# Reshaping a minibinder for a plant X8 domain

The target is an X8 domain-containing protein from a flowering plant (Magnoliopsida), and the binder is a helical protein of 83 residues. All structures and outcomes here reflect a computer model's view of the interface, not laboratory measurements.

Target sequence: MAKLPALCLCLLIFSSKTWCIAKPSTDETALQNNIEYACPLVDCSKFLQPGCPCFEPDNRMNHASVAMNVFYQRNGRNKWNCDFNNSGLITLTDPSYGGCVFE

Starting binder: QTAKEAIKELEEAAKLLESGKISEKEFRRRAREIIDKAAKNGISDEELYKEAMKANRRYQKQKSKSGKRIAILIGKALLAANQ

Here is the predicted structure of the unmutated complex.
């Protein structure tokens, strides 16, 4: 197989987007703390209310992940914006599901 | 000046807003001055966010409702400055 041209490598790098979600191991107290910090900063009432696509599943893991990601994106996707006291996980895989489109 | 000192200044301004002693407009003005001074002293955005999150963690451990509101005000100030 021939080497990828330099332009192809630039396109691969350019297409990389990252998201912030809660680590699977994050306990309920930490998830709640992340919601209580992030939601006022990003105004979760606009995207995380009953009836909104990202409200379901109605649990803290999902709600924290949605809120943490909005915070991460609006701060410019800096690595420290996904730390959340070591409970955040940066992923290259779009975490969207069903009708819920992560920012 | 250190990032910790800058965050303490933001905490004090947030406390004044929380107690009704200054307006939200005045808080935003003071917060911008504090953040600008930190930048002039070579303090990075990363250092400020790290110290702000340490303060938030302390308030969360104390289960302080007013402390949580203070942490949120600091977070809003940093987010606005990052825009």
């Amino acid at each position: 197989m021939a080497k990828l041209p330099a332009l192809c490598l630039c396109l691969l790098i350019f297409s990389s987007k990252t998201w912030c979600i809660a680590k699977p191991s994050t306990d309920e107290t930490a998830l709640q703390n992340n919601i209580e910090y992030a939601c006022p900063l990003v105004d979760c009432s606009k995207f995380l209310q009953p009836g909104c696509p990202c409200f379901e599943p109605d649990n803290r893991m999902n709600h924290a992940s949605v809120a943490m990601n909005v915070f991460y994106q609006r701060n410019g996707r800096n690595k420290w914006n996904c730390d959340f006291n070591n409970s955040g996980l940066i992923t290259l895989t779009d975490p969207s599901y069903g009708g819920c489109v992560f920012e | 000046q250190t990032a910790k000192e800058a965050i303490k200044e933001l905490e004090e301004a947030a406390k004044l807003l929380e107690s009704g002693k200054i307006s939200e407009k005045e808080f935003r003005r003071r917060a911008r001055e504090i953040i600008d001074k930190a930048a002039k002293n070579g303090i990075s955005d990363e250092e400020l966010y790290k110290e702000a999150m340490k303060a938030n963690r302390r308030y969360q451990k104390q289960k302080s409702k007013s402390g949580k509101r203070i942490a949120i005000l600091i977070g809003k100030a940093l987010l606005a400055a990052n825009q």

The binder rests its third and fourth helices against a mostly helical patch of the target. From helix 3, Glu46 and Tyr49 reach target Trp80, Met53 and Asn56 lie against target Tyr37, and Gln60 hydrogen-bonds to target Asn33. From helix 4, Lys68 pairs with target Glu36, while Ile72, Lys76 and Leu79 cover target Pro40, Leu41, Arg74 and Asn75.

Each variant is made from, and compared with, the working design, meaning the best so far.

## L79M

Binder Leu79 lies against target Arg74 and Asn75. What verdict would you give L79M?

Favourable: predicted binding goes up. Methionine keeps target Asn75 and trades Arg74 for Leu41 and Phe71, while binder Gln83 loses its hydrogen bond to the target's Arg74 backbone. The longer, flexible side chain probably reaches hydrophobic surface that branched leucine cannot. L79M enters the working design.

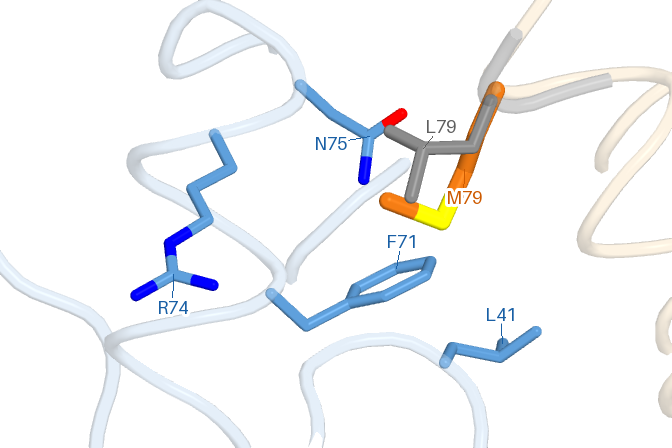
L79M beside target Leu41, Phe71, Arg74 and Asn75, with the old side chain gray, the new one orange and the target's residues blue. These views use one predicted model apiece and draw its polar contacts as dashes; only those that persist from model to model count as bonds in the text.

## Y49F/A71K

Binder Tyr49 hydrogen-bonds to target Asn75 and touches Trp80, while binder Ala71 grazes target Tyr37. Does Y49F/A71K bind less well than the working design?

Yes, far less well by prediction, and no reliable pose emerges. Phenylalanine lacks the hydroxyl, and lysine may crowd a spot suited to a small residue, but their effects cannot be separated.

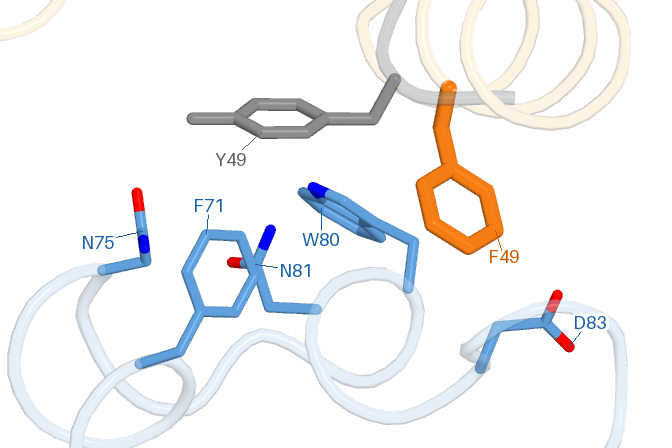
Y49F overlaid on the earlier pose, near target Phe71, Asn75 and Trp80.

## A71L/I72K

Binder Ala71 skims target Tyr37, and binder Ile72 rests on target Pro40. If A71L/I72K were the only difference, would binding remain the same?

No, it is predicted to fall sharply, leaving the binder's placement uncertain. Extra bulk at 71 or a charge against the nonpolar proline could be responsible.

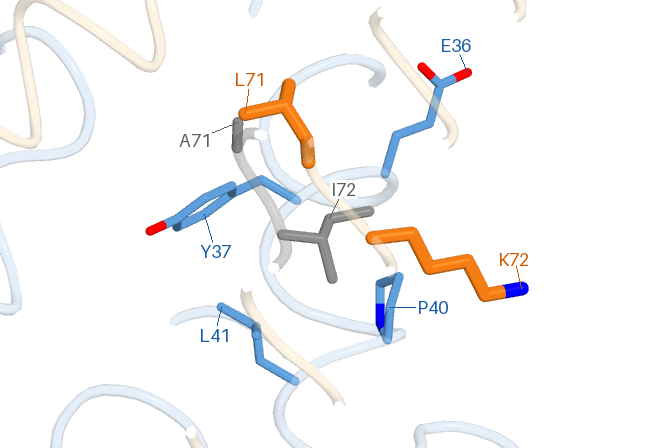
A71L/I72K overlaid on the earlier pose, near target Tyr37 and Pro40.

## M53H

Binder Met53 contacts target Tyr37 and Asn85. With M53H, would binding get stronger?

No, modelled binding weakens greatly. Histidine gives up both contacts for a hydrogen bond to the backbone of target Trp80. Binder Gln60 gains a bond to target Asn85, and binder Asn82 loses one to target Asn75. A polar ring is probably a poor substitute for hydrophobic cover over the tyrosine.

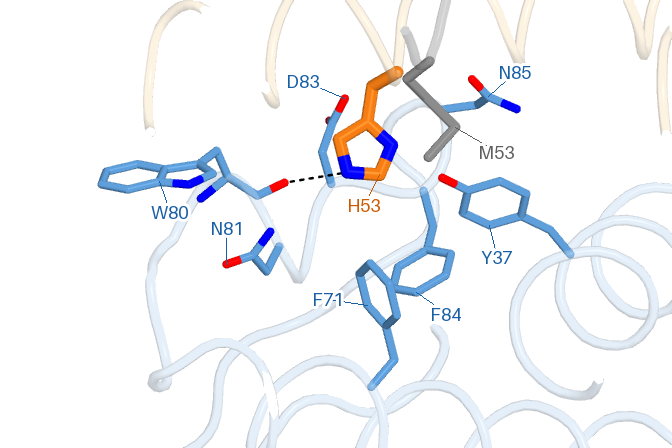
M53H among target Tyr37, Trp80 and Asn85.

## E46R

Binder Glu46 leans on target Trp80. Would you expect E46R to destabilise the complex?

No, predicted stability stays about the same. Arginine leans on the same ring, suggesting that this contact depends more on the side chain's carbon stretch than on its charge. The working design keeps Glu46.

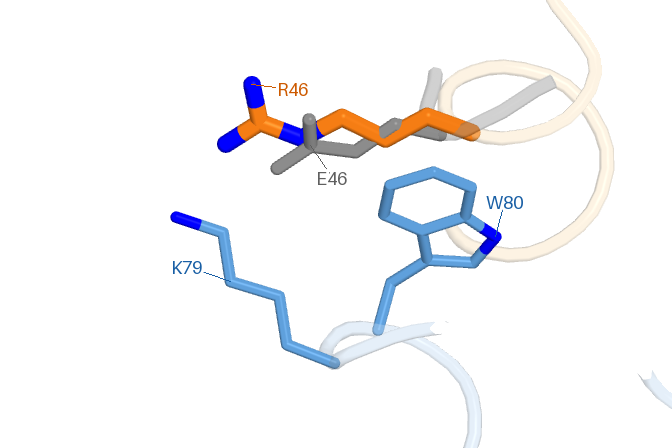
E46R beside target Lys79 and Trp80.

## E46D/K68E

Binder Glu46 touches target Trp80, and binder Lys68 forms a salt bridge with target Glu36. What would you expect from E46D/K68E?

Expect much weaker binding, as the model finds no convincing arrangement. Glu68 would face another negative charge, and the shorter Asp46 may not reach the tryptophan. Either could contribute.

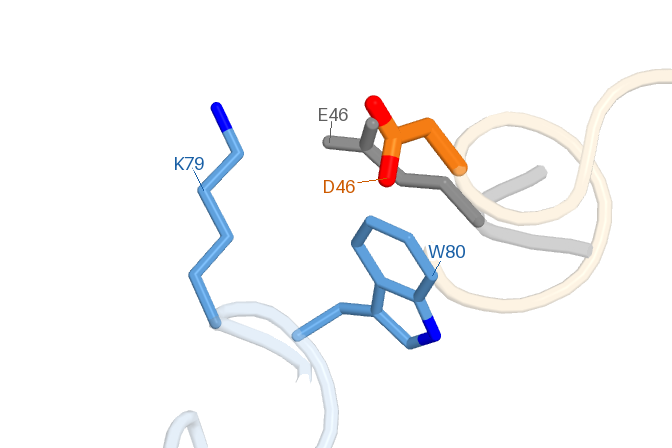
E46D overlaid on the earlier pose, near target Lys79 and Trp80.

## N56L

Binder Asn56 sits against target Tyr37. How would you judge N56L?

Strongly unfavourable: predicted binding drops, and the pose becomes unreliable. Leucine is similar in size but cannot hydrogen-bond through its side chain, so some polarity may matter here. The contacts do not establish the cause.

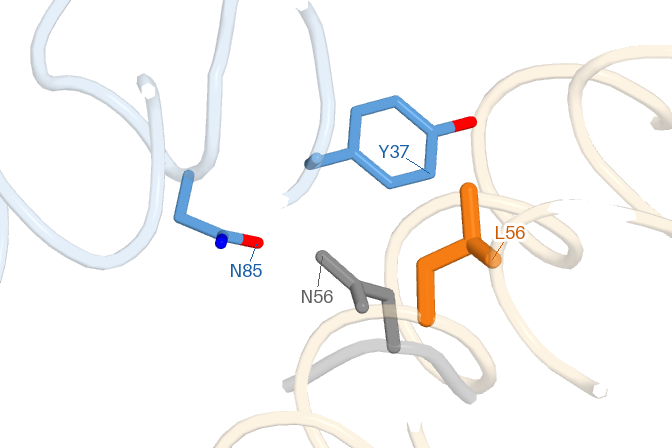
N56L overlaid on the earlier pose, near target Tyr37 and Asn85.

## E46Q/N56S

Binder Glu46 and Asn56 touch target Trp80 and Tyr37, respectively. Does E46Q/N56S bind less well than the working design?

Yes, the predicted loss is large. Both new residues keep those partners, but the binder shifts, breaking its Lys68 salt bridge and the packing of its Gln60 on target Asn33. Since position 46 tolerates arginine, the small serine is the likelier cause, though it is not tested alone.

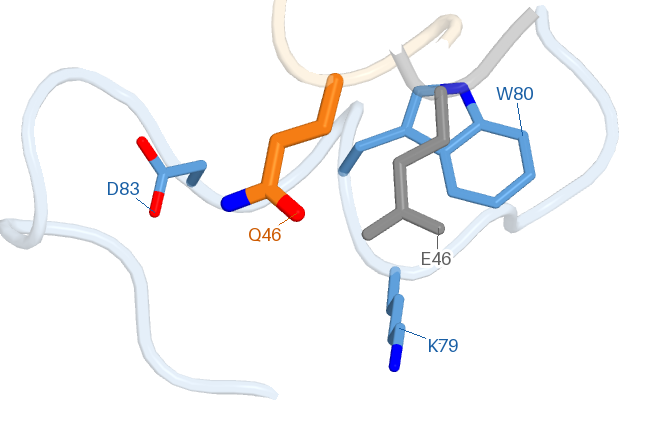
E46Q near target Lys79, Trp80 and Asp83.

## K68I

Binder Lys68 pairs with target Glu36. If K68I were the only change, would binding remain the same?

Yes, roughly, according to the prediction. Isoleucine only brushes the glutamate, so the salt bridge seems dispensable, perhaps because water competes for such charges. Removing a charge is a milder change than reversing it. Lys68 stays.

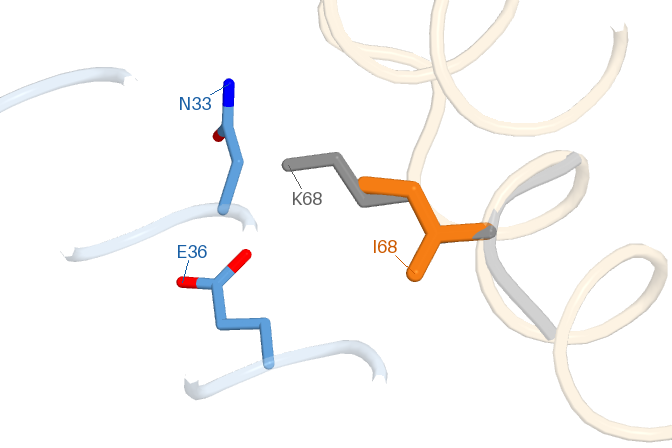
K68I beside target Asn33 and Glu36.

## Y49W/M53F

Binder Tyr49 meets target Asn75 and Trp80, and binder Met53 meets target Tyr37 and Asn85. With Y49W/M53F, would binding get stronger?

Yes, it is predicted to strengthen. Trp49 drops the hydrogen bond to target Asn75 but spans Tyr37, Phe71 and Trp80. Phe53 contacts target Tyr37, Phe71, Asp83 and Phe84, and its backbone hydrogen-bonds to Asn85. Binder Asp45 also gains a hydrogen bond to target Trp80.

Together, the larger hydrophobic rings probably fill this aromatic patch more completely. Both substitutions join L79M in the working design.

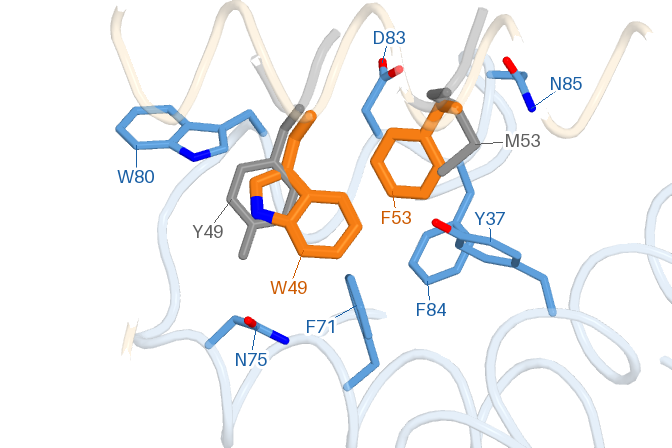
Y49W/M53F among target Tyr37, Phe71, Trp80 and Phe84.

## N56Y

Binder Asn56 still rests on target Tyr37. Would N56Y destabilise the complex?

No, computed stability changes little. Tyrosine keeps that contact, touches target Asn33 and hydrogen-bonds to its backbone, but binder Phe53 loses target Phe71 and Asp83. The gains and losses may cancel, and Asn56 is retained.

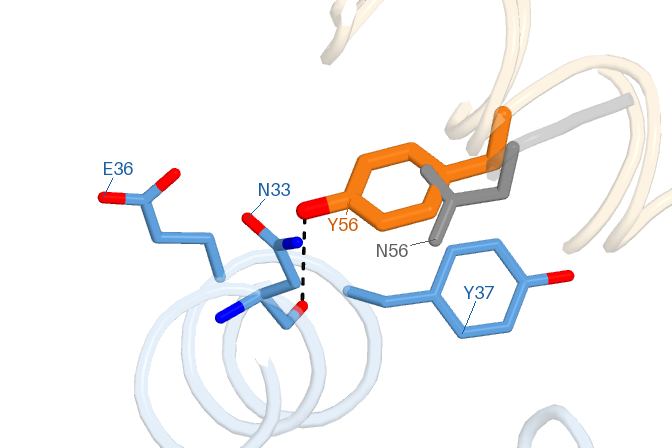
N56Y beside target Asn33, Glu36 and Tyr37.

## R57Y/N82Q

Binder Arg57 lies against target Asn85, and binder Asn82 now only grazes target Asn75. What would you expect from R57Y/N82Q?

Expect roughly unchanged binding. Tyr57 keeps the same partner, Gln82 makes no lasting contact, and binder Glu46 gains a salt bridge with target Lys79. Both substituted positions seem peripheral, and neither change is kept.

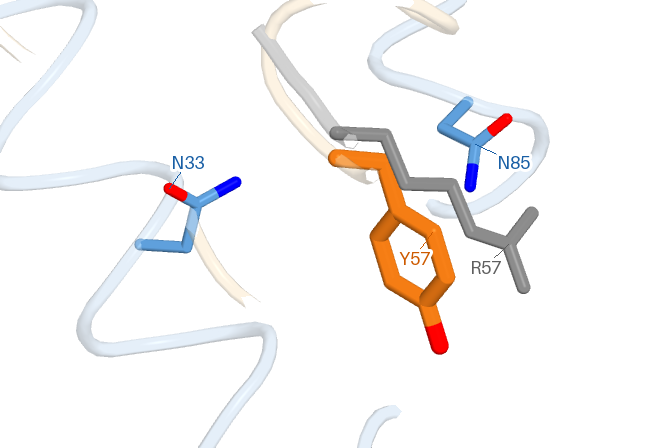
R57Y near target Asn33 and Asn85.

## N82Q

Binder Asn82 has only that light touch on target Asn75. What is your verdict on N82Q alone?

Neutral: predicted binding is flat. Glutamine finds no steady partner, and there was probably little to lose. This also implies that R57Y has little effect in the preceding pair.

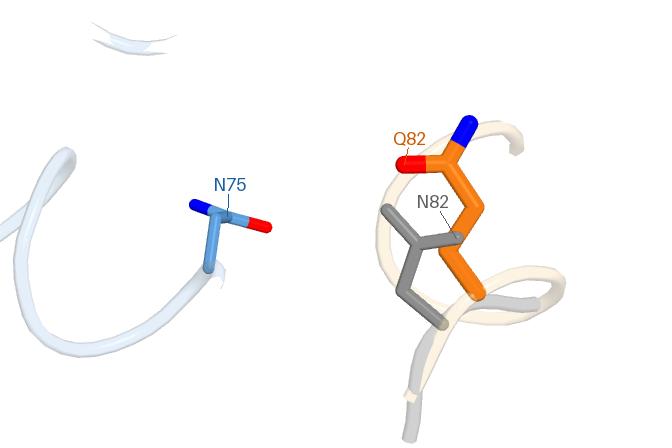
N82Q near target Asn75.

## D45M/R57Y

Binder Asp45 hydrogen-bonds to target Trp80, and binder Arg57 touches target Asn85. Does D45M/R57Y bind less well than the working design?

No, about as well in the model. Met45 merely brushes the tryptophan, Tyr57 keeps its contact, and binder Asn56 gains a hydrogen bond to target Asn33. The bond from Asp45 appears optional. The working design is unchanged.

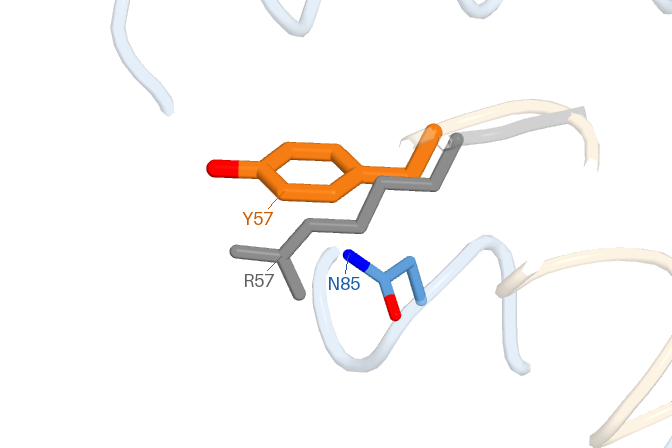
R57Y beside target Asn85.

## E46I/N56W

Binder Glu46 contacts target Trp80, and binder Asn56 contacts target Tyr37. If E46I/N56W were the only difference, would binding remain the same?

No, it is predicted to decrease. Both partners are kept and Trp56 adds target Glu36, but binder Trp49 loses target Trp80 and binder Phe53 loses target Asp83. The bulky ring or the branched isoleucine may be displacing the central aromatic residues.

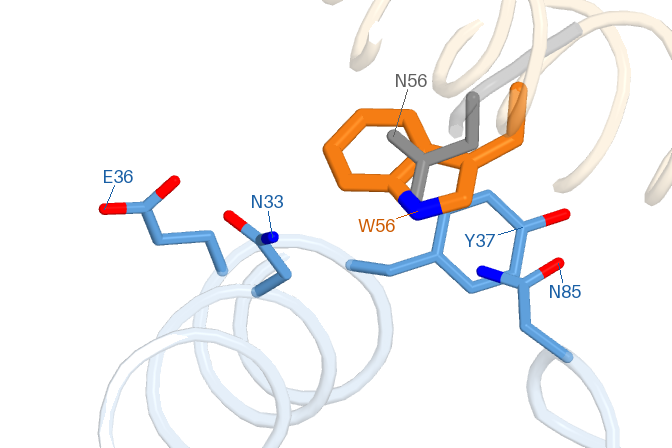
N56W near target Asn33, Glu36, Tyr37 and Asn85.

## W49Q

Binder Trp49 spans target Tyr37, Phe71 and Trp80. With W49Q, would binding get stronger?

No, predicted binding weakens instead. Glutamine hydrogen-bonds to target Tyr37 and still touches Trp80, but both it and binder Phe53 lose target Phe71. A new hydrogen bond apparently cannot replace broad ring packing.

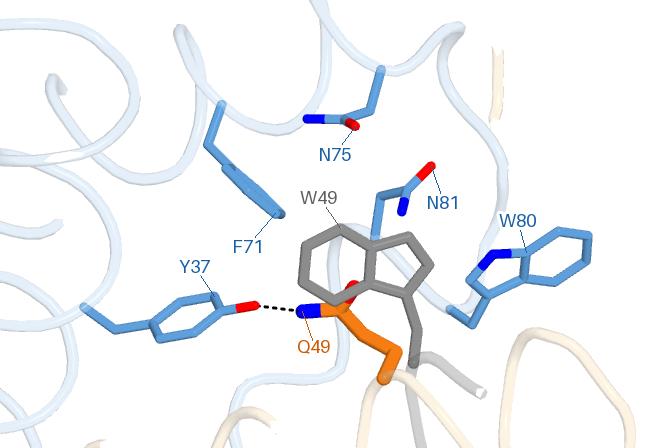
W49Q among target Tyr37, Phe71 and Trp80.

## D45M/F53M

Binder Asp45 hydrogen-bonds to target Trp80, while binder Phe53 reaches target Tyr37, Phe71, Asp83, Phe84 and Asn85. Would you expect D45M/F53M to destabilise the complex?

No, modelled stability is about level. Met45 hardly reaches the tryptophan, Met53 holds target Tyr37 and Phe84, and binder Ile72 picks up target Leu41. Hydrophobic character may be enough at 53, which hints that Trp49 supplies much of the earlier gain. Neither substitution is adopted.

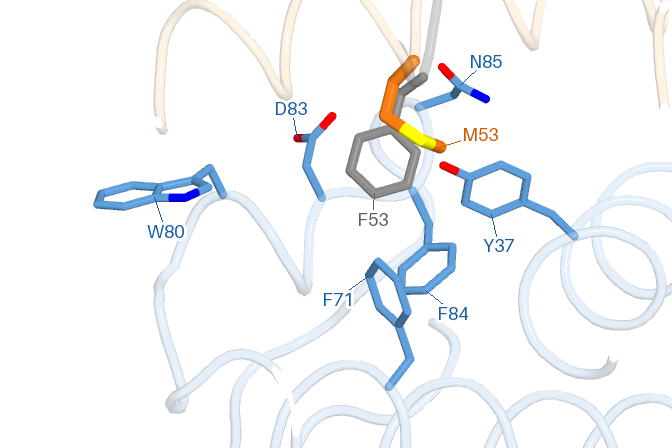
F53M among target Tyr37, Phe71 and Phe84.

## What the target wants from a binder

The best design overall is Y49W/M53F/L79M, with a confidently modelled interface and far better predicted binding than the start.

Final binder: QTAKEAIKELEEAAKLLESGKISEKEFRRRAREIIDKAAKNGISDEELWKEAFKANRRYQKQKSKSGKRIAILIGKALMAANQ

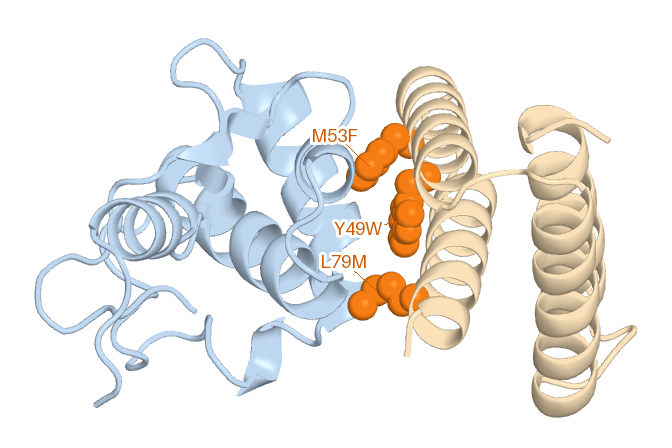
The final complex, with the target pale blue, the binder pale orange and the side chains that differ from the start as orange spheres.

The predictions favor hydrophobic cover over target Tyr37, Leu41, Phe71, Trp80 and Phe84. Binder positions 49, 53 and 79 appear to carry this interface, with tryptophan at 49, phenylalanine or methionine at 53, and methionine at 79. Position 56 does best with asparagine or tyrosine, while 45, 57, 68 and 82 accept the neutral replacements tried, and 46 accepts arginine.

The predictions argue against glutamine at binder position 49, histidine at 53 and leucine at 56. On evidence from paired substitutions only, they also favor keeping Ala71 small and Ile72 hydrophobic, and avoiding serine or tryptophan at 56 and a negative charge opposite target Glu36.